Student: The target is 2-dehydro-3-deoxy-phosphogluconate aldolase from Haemophilus influenzae.

Target sequence: MSYTTQQIIEKLRELKIVPVIALDNADDILPLADTLAKNGLSVAEITFRSEAAADAIRLLRANRPDFLIAAGTVLTAEQVVLAKSSGADFVVTPGLNPKIVKLCQDLNFPITPGVNNPMAIEIALEMGISAVKFFPAEASGGVKMIKALLGPYAQLQIMPTGGIGLHNIRDYLAIPNIVACGGSWFVEKKLIQSNNWDEIGRLVREVIDIIK

Starting minibinder sequence: MMTRQEVLDEFFKRAQEVVEAKGGSIALARILAKYVVKYMEAVDAGKTDEEFEEQLEEFDKALEEYRR

Folding the sequences together gives this model.
Amino acid sequence: MSYTTQQIIEKLRELKIVPVIALDNADDILPLADTLAKNGLSVAEITFRSEAAADAIRLLRANRPDFLIAAGTVLTAEQVVLAKSSGADFVVTPGLNPKIVKLCQDLNFPITPGVNNPMAIEIALEMGISAVKFFPAEASGGVKMIKALLGPYAQLQIMPTGGIGLHNIRDYLAIPNIVACGGSWFVEKKLIQSNNWDEIGRLVREVIDIIK
Amino acid sequence: MMTRQEVLDEFFKRAQEVVEAKGGSIALARILAKYVVKYMEAVDAGKTDEEFEEQLEEFDKALEEYRR
């Protein structure tokens, strides 16, 4: 049932793009997931930005047991437990908090912590973690910064998030160490709240067409 | 002596038994989170296995109240 970190990375490499989703209403995850799955993108990073996150994860797991589900913006031990018990496959954190990483490891619950500098990377590597989120990607120097960091840290497997869109996603994905990018422009809250599933579907197809 | 992983597994196992009997909910997940956090804090403070047994007893009581 549970995926290993390596299995998660393999799935993400095939997908190349991860929708980063913020919901006010947990029920919206169901039509959203239907739209994503129809377009070949059965993956969701559901962010802990509202009370809806854990319920959305639970609903998604119950209704689509084959979806790859990440809990995003996880900052506290409570949120780690909520994510795992609700059915997330892994945790994504904006930064590297060793207590959160250790809790996930103790729970055999994969985590991709956020890093953007040598200190955070070396702490991750010391804890046995080489699969990381690069966050916030554009604000931290983007492709140029990633290439510089890969000099001394060539073993990293990287999921950049923050400021990524159609104009730059291919530049990221051209780097072999990039597993997948996180993006939200094709699943923006405004589109979800207006039930604009057709536009979400169009935007998903658009990004898939340029990255394949 | 139980490892951290075995202790955490025990908390999740007992919560799962309630899910099987009554169904899951966010309220149950919050109860589980409360007791996992208490355990992790006790470990950070160097507490003994006796504290773990007390926390399991409190957890079982909270699960029983949830079932009502």
């Amino acid at each position: 049932m549970s995926y290993t970190t390596q299995q998660i990375i393999e799935k993400l490499r095939e997908l190349k793009i991860v929708p980063v989703i913020a919901l006010d209403n947990a029920d919206d995850i169901l039509p959203l997931a239907d739209t994503l799955a129809k377009n070949g993108l059965s993956v969701a990073e559901i962010t802990f930005r509202s009370e809806a996150a854990a319920d959305a994860i639970r609903l998604l797991r119950a209704n689509r047991p084959d979806f790859l589900i990440a809990a995003g913006t996880v900052l506290t031990a409570e949120q780690v437990v909520l994510a795992k018990s609700s059915g997330a496959d892994f945790v994504v954190t904006p930064g590297l908090n060793p207590k959160i990483v250790k809790l996930c490891q103790d729970l055999n619950f994969p985590i991709t912590p956020g890093v953007n500098n040598p200190m955070a990377i070396e702490i991750a590597l010391e804890m046995g973690i080489s699969a990381v989120k690069f966050f916030p990607a554009e604000a931290s120097g983007g492709v140029k910064m990633i290439k510089a960091l890969l000099g001394p840290y060539a073993q990293l497997q990287i999921m950049p998030t923050g400021g990524i869109g159609l104009h730059n996603i291919r530049d990221y994905l051209a780097i072999p160490n990039i597993v997948a990018c996180g993006g939200s422009w094709f699943v923006e809250k405004k589109l979800i709240q207006s039930n604009n599933w057709d536009e979400i579907g169009r935007l998903v197809r658009e990004v898939i067409d340029i990255i394949k | 002596m139980m490892t951290r992983q075995e202790v955490l597994d025990e908390f999740f196992k007992r919560a799962q038994e309630v899910v099987e009997a009554k169904g899951g909910s966010i309220a149950l997940a919050r109860i589980l989170a409360k007791y996992v956090v208490k355990y992790m804090e006790a470990v950070d403070a160097g507490k003994t296995d006796e504290e773990f047994e007390e926390q399991l007893e409190e957890f079982d009581k909270a699960l029983e109240e949830y079932r009502r």

Tutor: All the structures here, and the outcomes judged from their interfaces, are computed predictions rather than measurements.

Student: Is the binder's R4->Y variant expected to bind less well than the starting design?

Tutor: Yes, far weaker binding is predicted. R4, in helix 1, lies against target D106 and forms a salt bridge with it, despite the positive target K102 nearby. Tyrosine cannot supply that charge pairing, which may be why the variant has no reliable docking position.

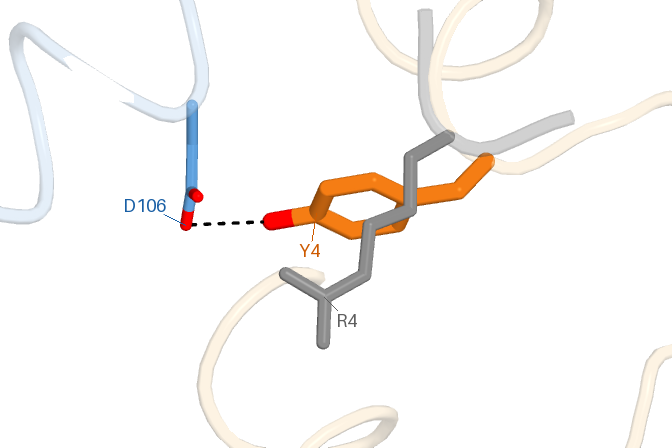
R4->Y beside target D106, with the old side chain in gray, the new one in orange and the target's residues in blue. Dashes in these pictures mark polar contacts in a single prediction; the discussion ignores those that don't recur across predictions.

Student: Choose one label for Q5->S, V37->P, D44->S and G46->A together: beneficial, detrimental or neutral.

Tutor: Strongly detrimental in the prediction, with no clear binding mode. In helix 2, V37 originally rests on target A77 and D44 pairs with target K99. Binder Q5 only grazes the target, and loop residue G46 has no stable contact. Proline could distort the helix and serine removes a charge, but this trial cannot separate their effects.

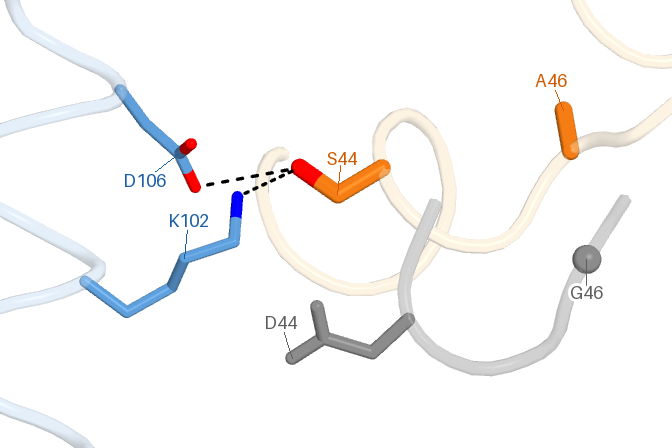
D44->S and G46->A, with target K102 and D106.

Student: Does F12->R tend to improve or spoil binding?

Tutor: It is predicted to spoil it badly. F12, in helix 1, sits against target K84 and L107, whereas the arginine variant cannot be placed with confidence. Leucine and the hydrocarbon stem of lysine probably suit an aromatic ring better than another positive charge.

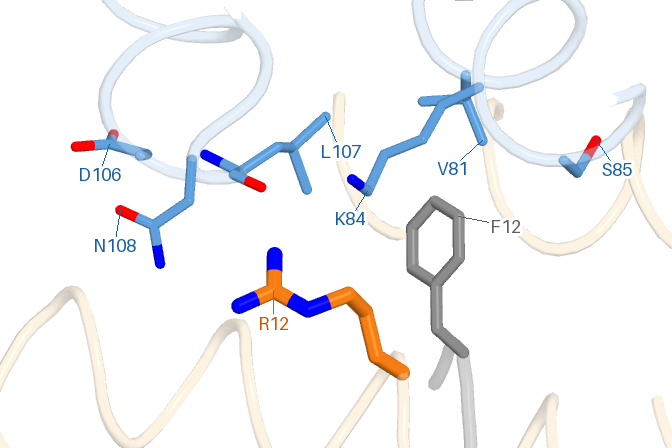
F12->R among target V81, K84, S85 and L107.

Student: Suppose I introduce Q5->S, A29->L, V37->P and A42->E. What happens to binding?

Tutor: Predicted binding decreases sharply, and the docking becomes uncertain. In helix 2, A29 originally just brushes target V81, L82 and S85, while A42 makes no lasting contact. Proline again replaces the valine on target A77. Helix disruption is plausible, although both proline trials also share Q5->S.

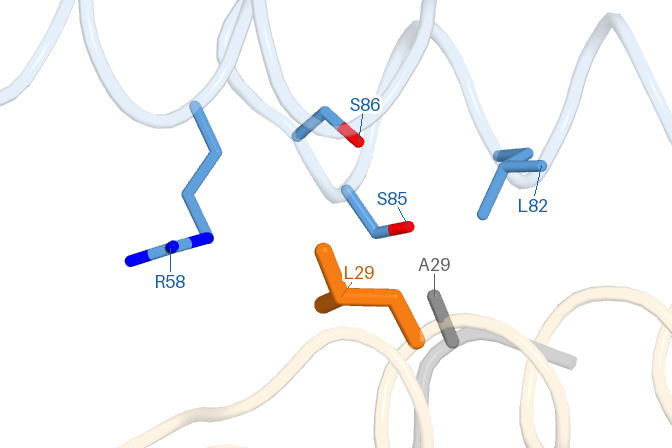
A29->L with target R58, L82, S85 and S86.

Student: Would the variant with A45->E and F52->R be expected to bind less well than the running best?

Tutor: No, comparable binding is expected. These positions, in helices 2 and 3, have no consistent target contact before or after, which may explain why they accept charges. Elsewhere, binder F12 gains packing against target V81, while binder R4 loses its salt bridge to target D106.

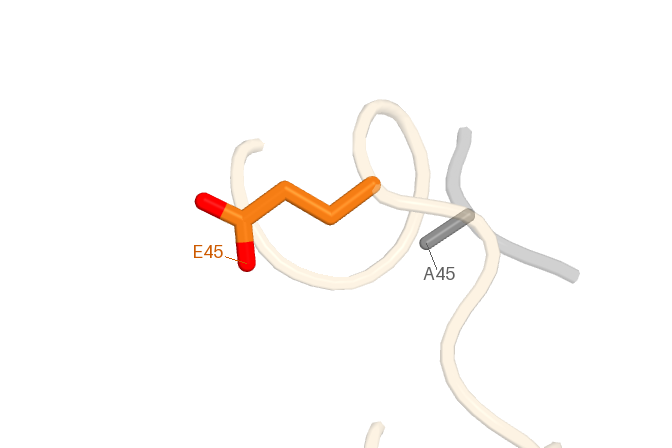
A45->E, with no target residue close enough to draw.

Student: Which label fits A29->G, R30->K, M40->I and D44->K: beneficial, detrimental or neutral?

Tutor: Neutral in the prediction, though these helix 2 mutations shift the binder. R30's salt bridges to target E51 and E78 give way to lysine packing against E78. Binder position 40 moves from target L103 to D106, and position 44 swaps its salt bridge from target K99 to D106. Binder position 29 still hardly touches. The gains and losses seem to cancel.

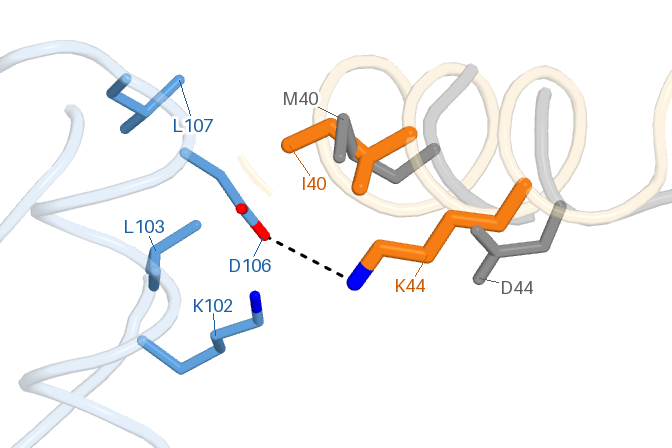
M40->I and D44->K with target K102, L103, D106 and L107.

Student: Is L32->I likely to improve or spoil binding?

Tutor: It is expected to spoil it. Both side chains contact target V81 from helix 2, and the variant even adds contacts elsewhere, so the contacts do not explain the loss. Isoleucine branches next to the backbone and may suit this helix less well.

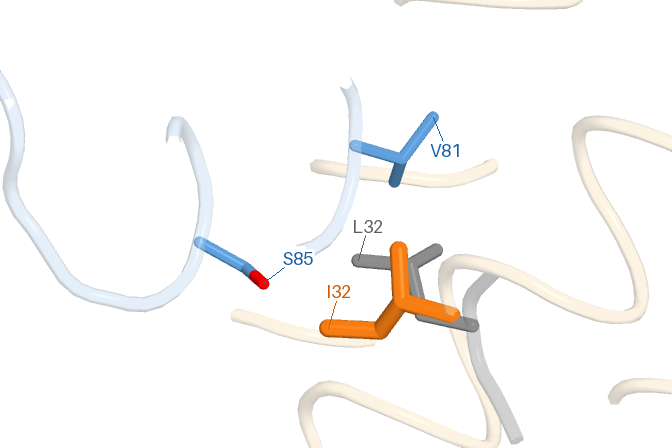
L32->I near target V81 and S85.

Student: What happens to binding if I introduce V37->H?

Tutor: Modelled binding drops steeply. Valine fits against the small target A77, but with histidine no dependable complex emerges. A larger, more polar ring probably fits poorly there. This single mutation shows that binder position 37 is sensitive even without a proline.

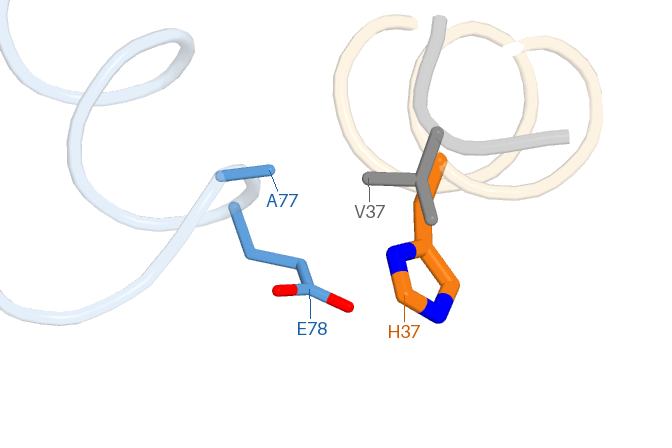
V37->H beside target A77 and E78.

Student: Is weaker binding expected from F11->V, A45->E, G46->K and K47->E?

Tutor: Yes, weaker binding is predicted, so the starting design remains the running best. None of these positions, in helix 1, helix 2 and the following loop, steadily contacts the target. Amid some gains, binder L8 loses target L107 and binder F12 loses target K84. Shrinking F11 might resettle helix 1, but that mutation is not isolated.

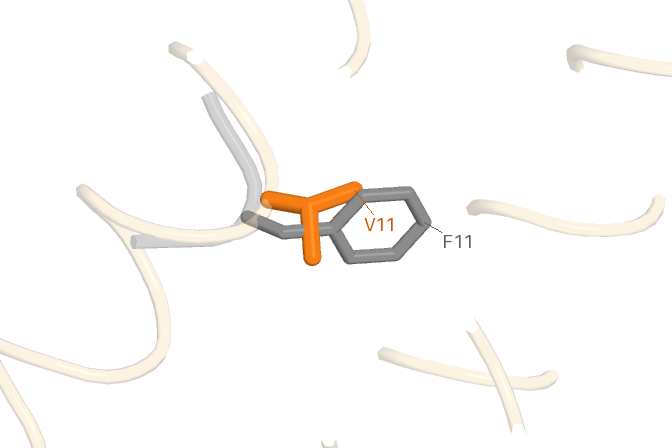
F11->V, with no target residue within drawing range.

Student: Choose a label for K47->E with A62->V: beneficial, detrimental or neutral.

Tutor: Beneficial, by prediction, and both are carried into the new running best. Neither loop position 47 nor position 62 in helix 3 engages the target, but binder F12 gains contact with target V81. The benefit is presumably indirect and cannot be assigned to either mutation alone.

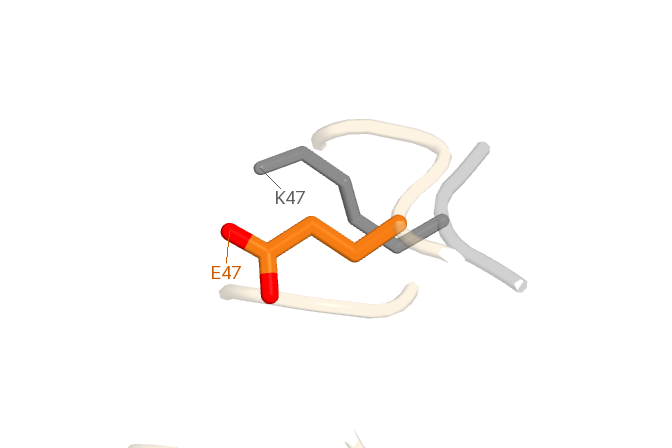
K47->E, with no target residue near enough to show.

Student: Does F52->Y tend to improve or spoil binding on that background?

Tutor: It seems to do neither in the prediction, and is not kept. The added hydroxyl sits on helix 3, where neither ring holds a target contact. Binder Q5 gains a hydrogen bond to the backbone of target Q105, without evident benefit.

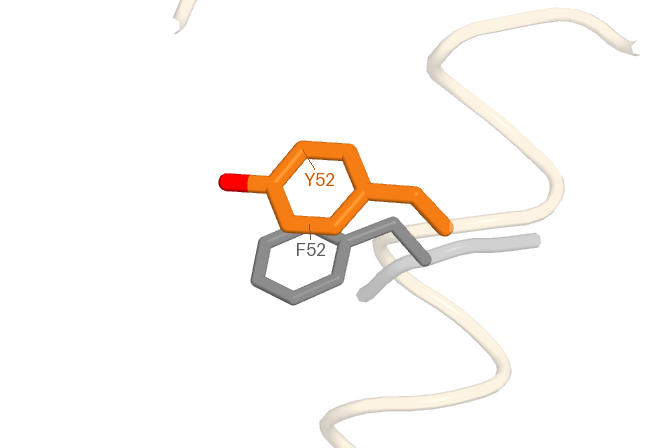
F52->Y, with no target residue close enough to draw.

Student: Say I introduce Q5->R. What happens to binding?

Tutor: Predicted binding stays put. In the running best, Q5 on helix 1 hydrogen-bonds to target N108. Arginine instead forms a salt bridge with target D106, but approaches the positive target K102, while binder M40 loses target L103. Those costs may offset the new attraction.

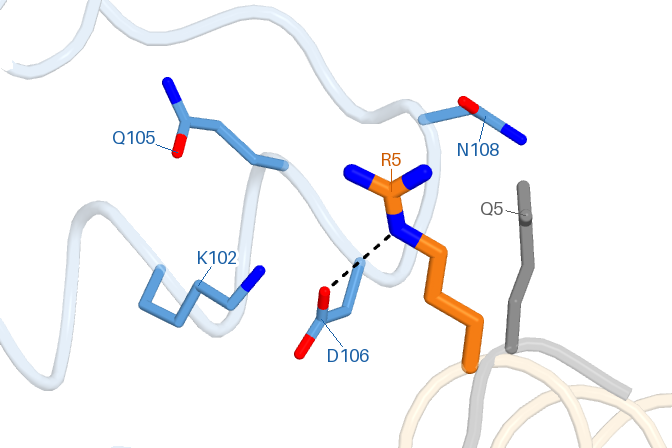
Q5->R with target K102, Q105, D106 and N108.

Student: Is the variant with A29->L alone predicted to bind less well than the running best?

Tutor: No, comparable binding is expected. Like alanine, leucine only skims target L82 and S85, now reaching S86 too. Binder L32 loses target V81, and binder D44 switches from target K99 to K102. This tolerance suggests that leucine was not the main problem in the earlier trial combining it with V37->P.

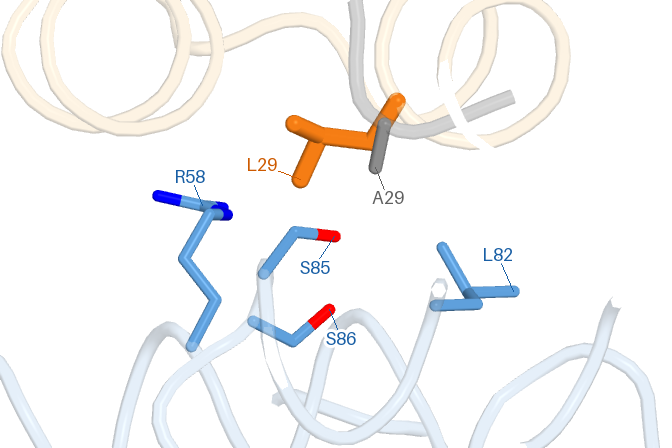
A29->L alongside target R58, L82, S85 and S86.

Student: Are S25->D, A27->S, G46->K and F52->Y together beneficial, detrimental or neutral?

Tutor: Strongly beneficial, as modelled, and all four join the running best. Positions 25 and 46 lie in loops, 27 in helix 2 and 52 in helix 3, all without persistent target contacts. Binder Q5 and Q16 gain hydrogen bonds to the backbones of target D106 and S85, respectively, although binder R4's salt bridge and some packing disappear. The aspartate might complement target R58 from a distance or stabilize the start of helix 2, but no mutation can be credited individually. F52->Y alone was neutral.

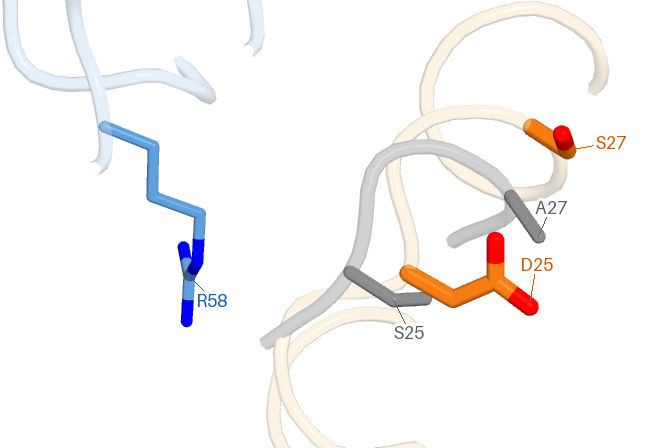
S25->D and A27->S with target R58.

Student: Would F11->I tend to improve or spoil binding?

Tutor: It is predicted to improve it slightly, and is carried forward. Neither residue makes a steady target contact from helix 1, but binder R4 recovers its salt bridge with target D106. A subtle adjustment of that helix could be responsible.

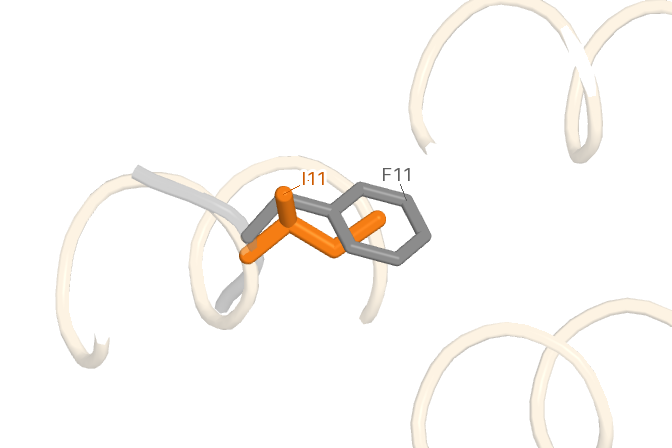
F11->I, with no target residue within drawing range.

Student: What happens to binding with G24->I, V37->E, D44->N and E47->K?

Tutor: Computed binding decreases greatly, leaving no trustworthy placement. In the running best, the backbone of loop residue G24 hydrogen-bonds to target R58, V37 lies against target A77 and E78, and D44 pairs with target K102. Binder E47 has no regular partner on the target. Isoleucine may strain the glycine turn, glutamate may repel target E78, and asparagine gives up a charge. Any of these could contribute.

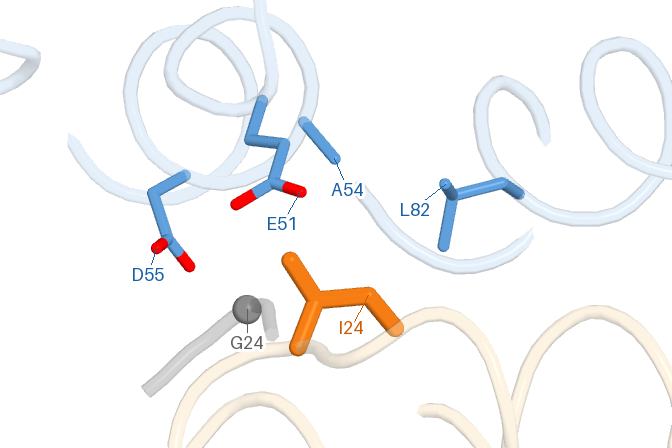
G24->I with target E51, A54, D55 and L82.

Student: Would the variant with F12->Y, A21->E, D25->S and I31->A be expected to bind less well than the running best?

Tutor: Yes, weaker binding is predicted. Tyrosine keeps F12's packing against target V81, K84 and L107, and trades packing on target S85 for a hydrogen bond to its backbone. The other positions lack stable target contacts, so the cause is unclear. Burying a hydroxyl, removing the loop's aspartate or loosening the packing of helix 2 are all possibilities.

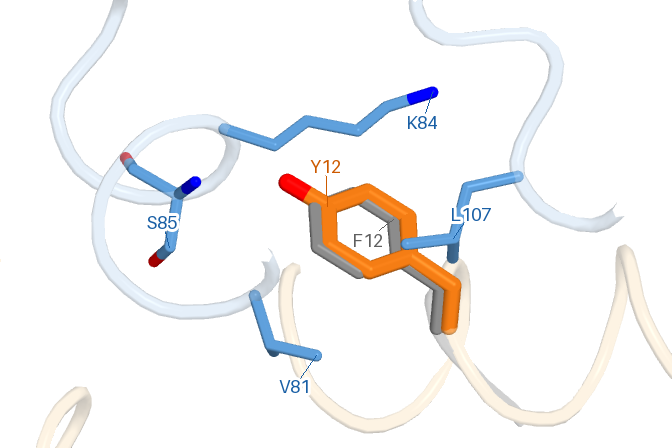
F12->Y among target V81, K84, S85 and L107.

Student: Which design is the best overall?

Tutor: The one carrying F11->I, S25->D, A27->S, G46->K, K47->E, F52->Y and A62->V. It is predicted to bind far better than the start, with a confidently modelled interface.

Final sequence: MMTRQEVLDEIFKRAQEVVEAKGGDISLARILAKYVVKYMEAVDAKETDEEYEEQLEEFDKVLEEYRR

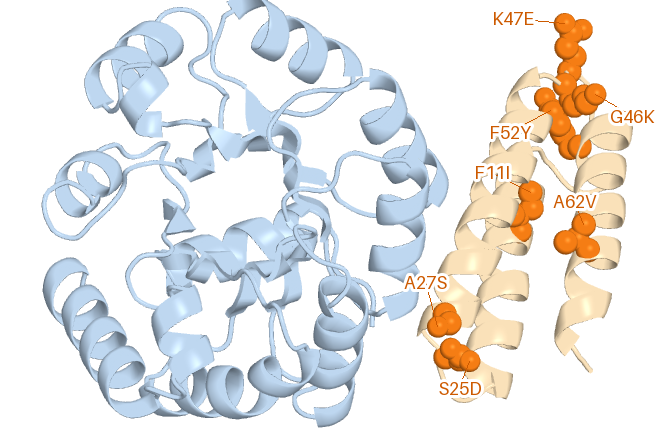
The whole final complex, with the target in pale blue, the binder in pale orange and side chains that differ from the start as orange spheres.

Student: What does this target want from a binder?

Tutor: The predictions favor a nonpolar center laid across the target's helices. An aromatic binder F12 covers target V81, K84, S85 and L107. The binder's compact A33 and V36 meet target V81, and its V37 fits against target A77 and E78. Larger hydrophobic residues flank them: binder I26 on target A54, D55 and R58, and binder M40 on target L103, D106 and L107.

Around that center they favor complementary charges, pairing binder R4 with target D106, binder E20 with target R58, binder R30 with target E51, and binder D44 with target K102. The binder's Q5, Q16 and G24 backbone add hydrogen bonds.

They argue against tyrosine at binder position 4, arginine at 12, isoleucine at 32 and histidine at 37. Proline and glutamate at 37 are also suspect, though seen only in combinations. Every retained mutation lies outside the steady contacts, so the predictions favor preserving the contact residues while tuning the loops and helix positions that support them.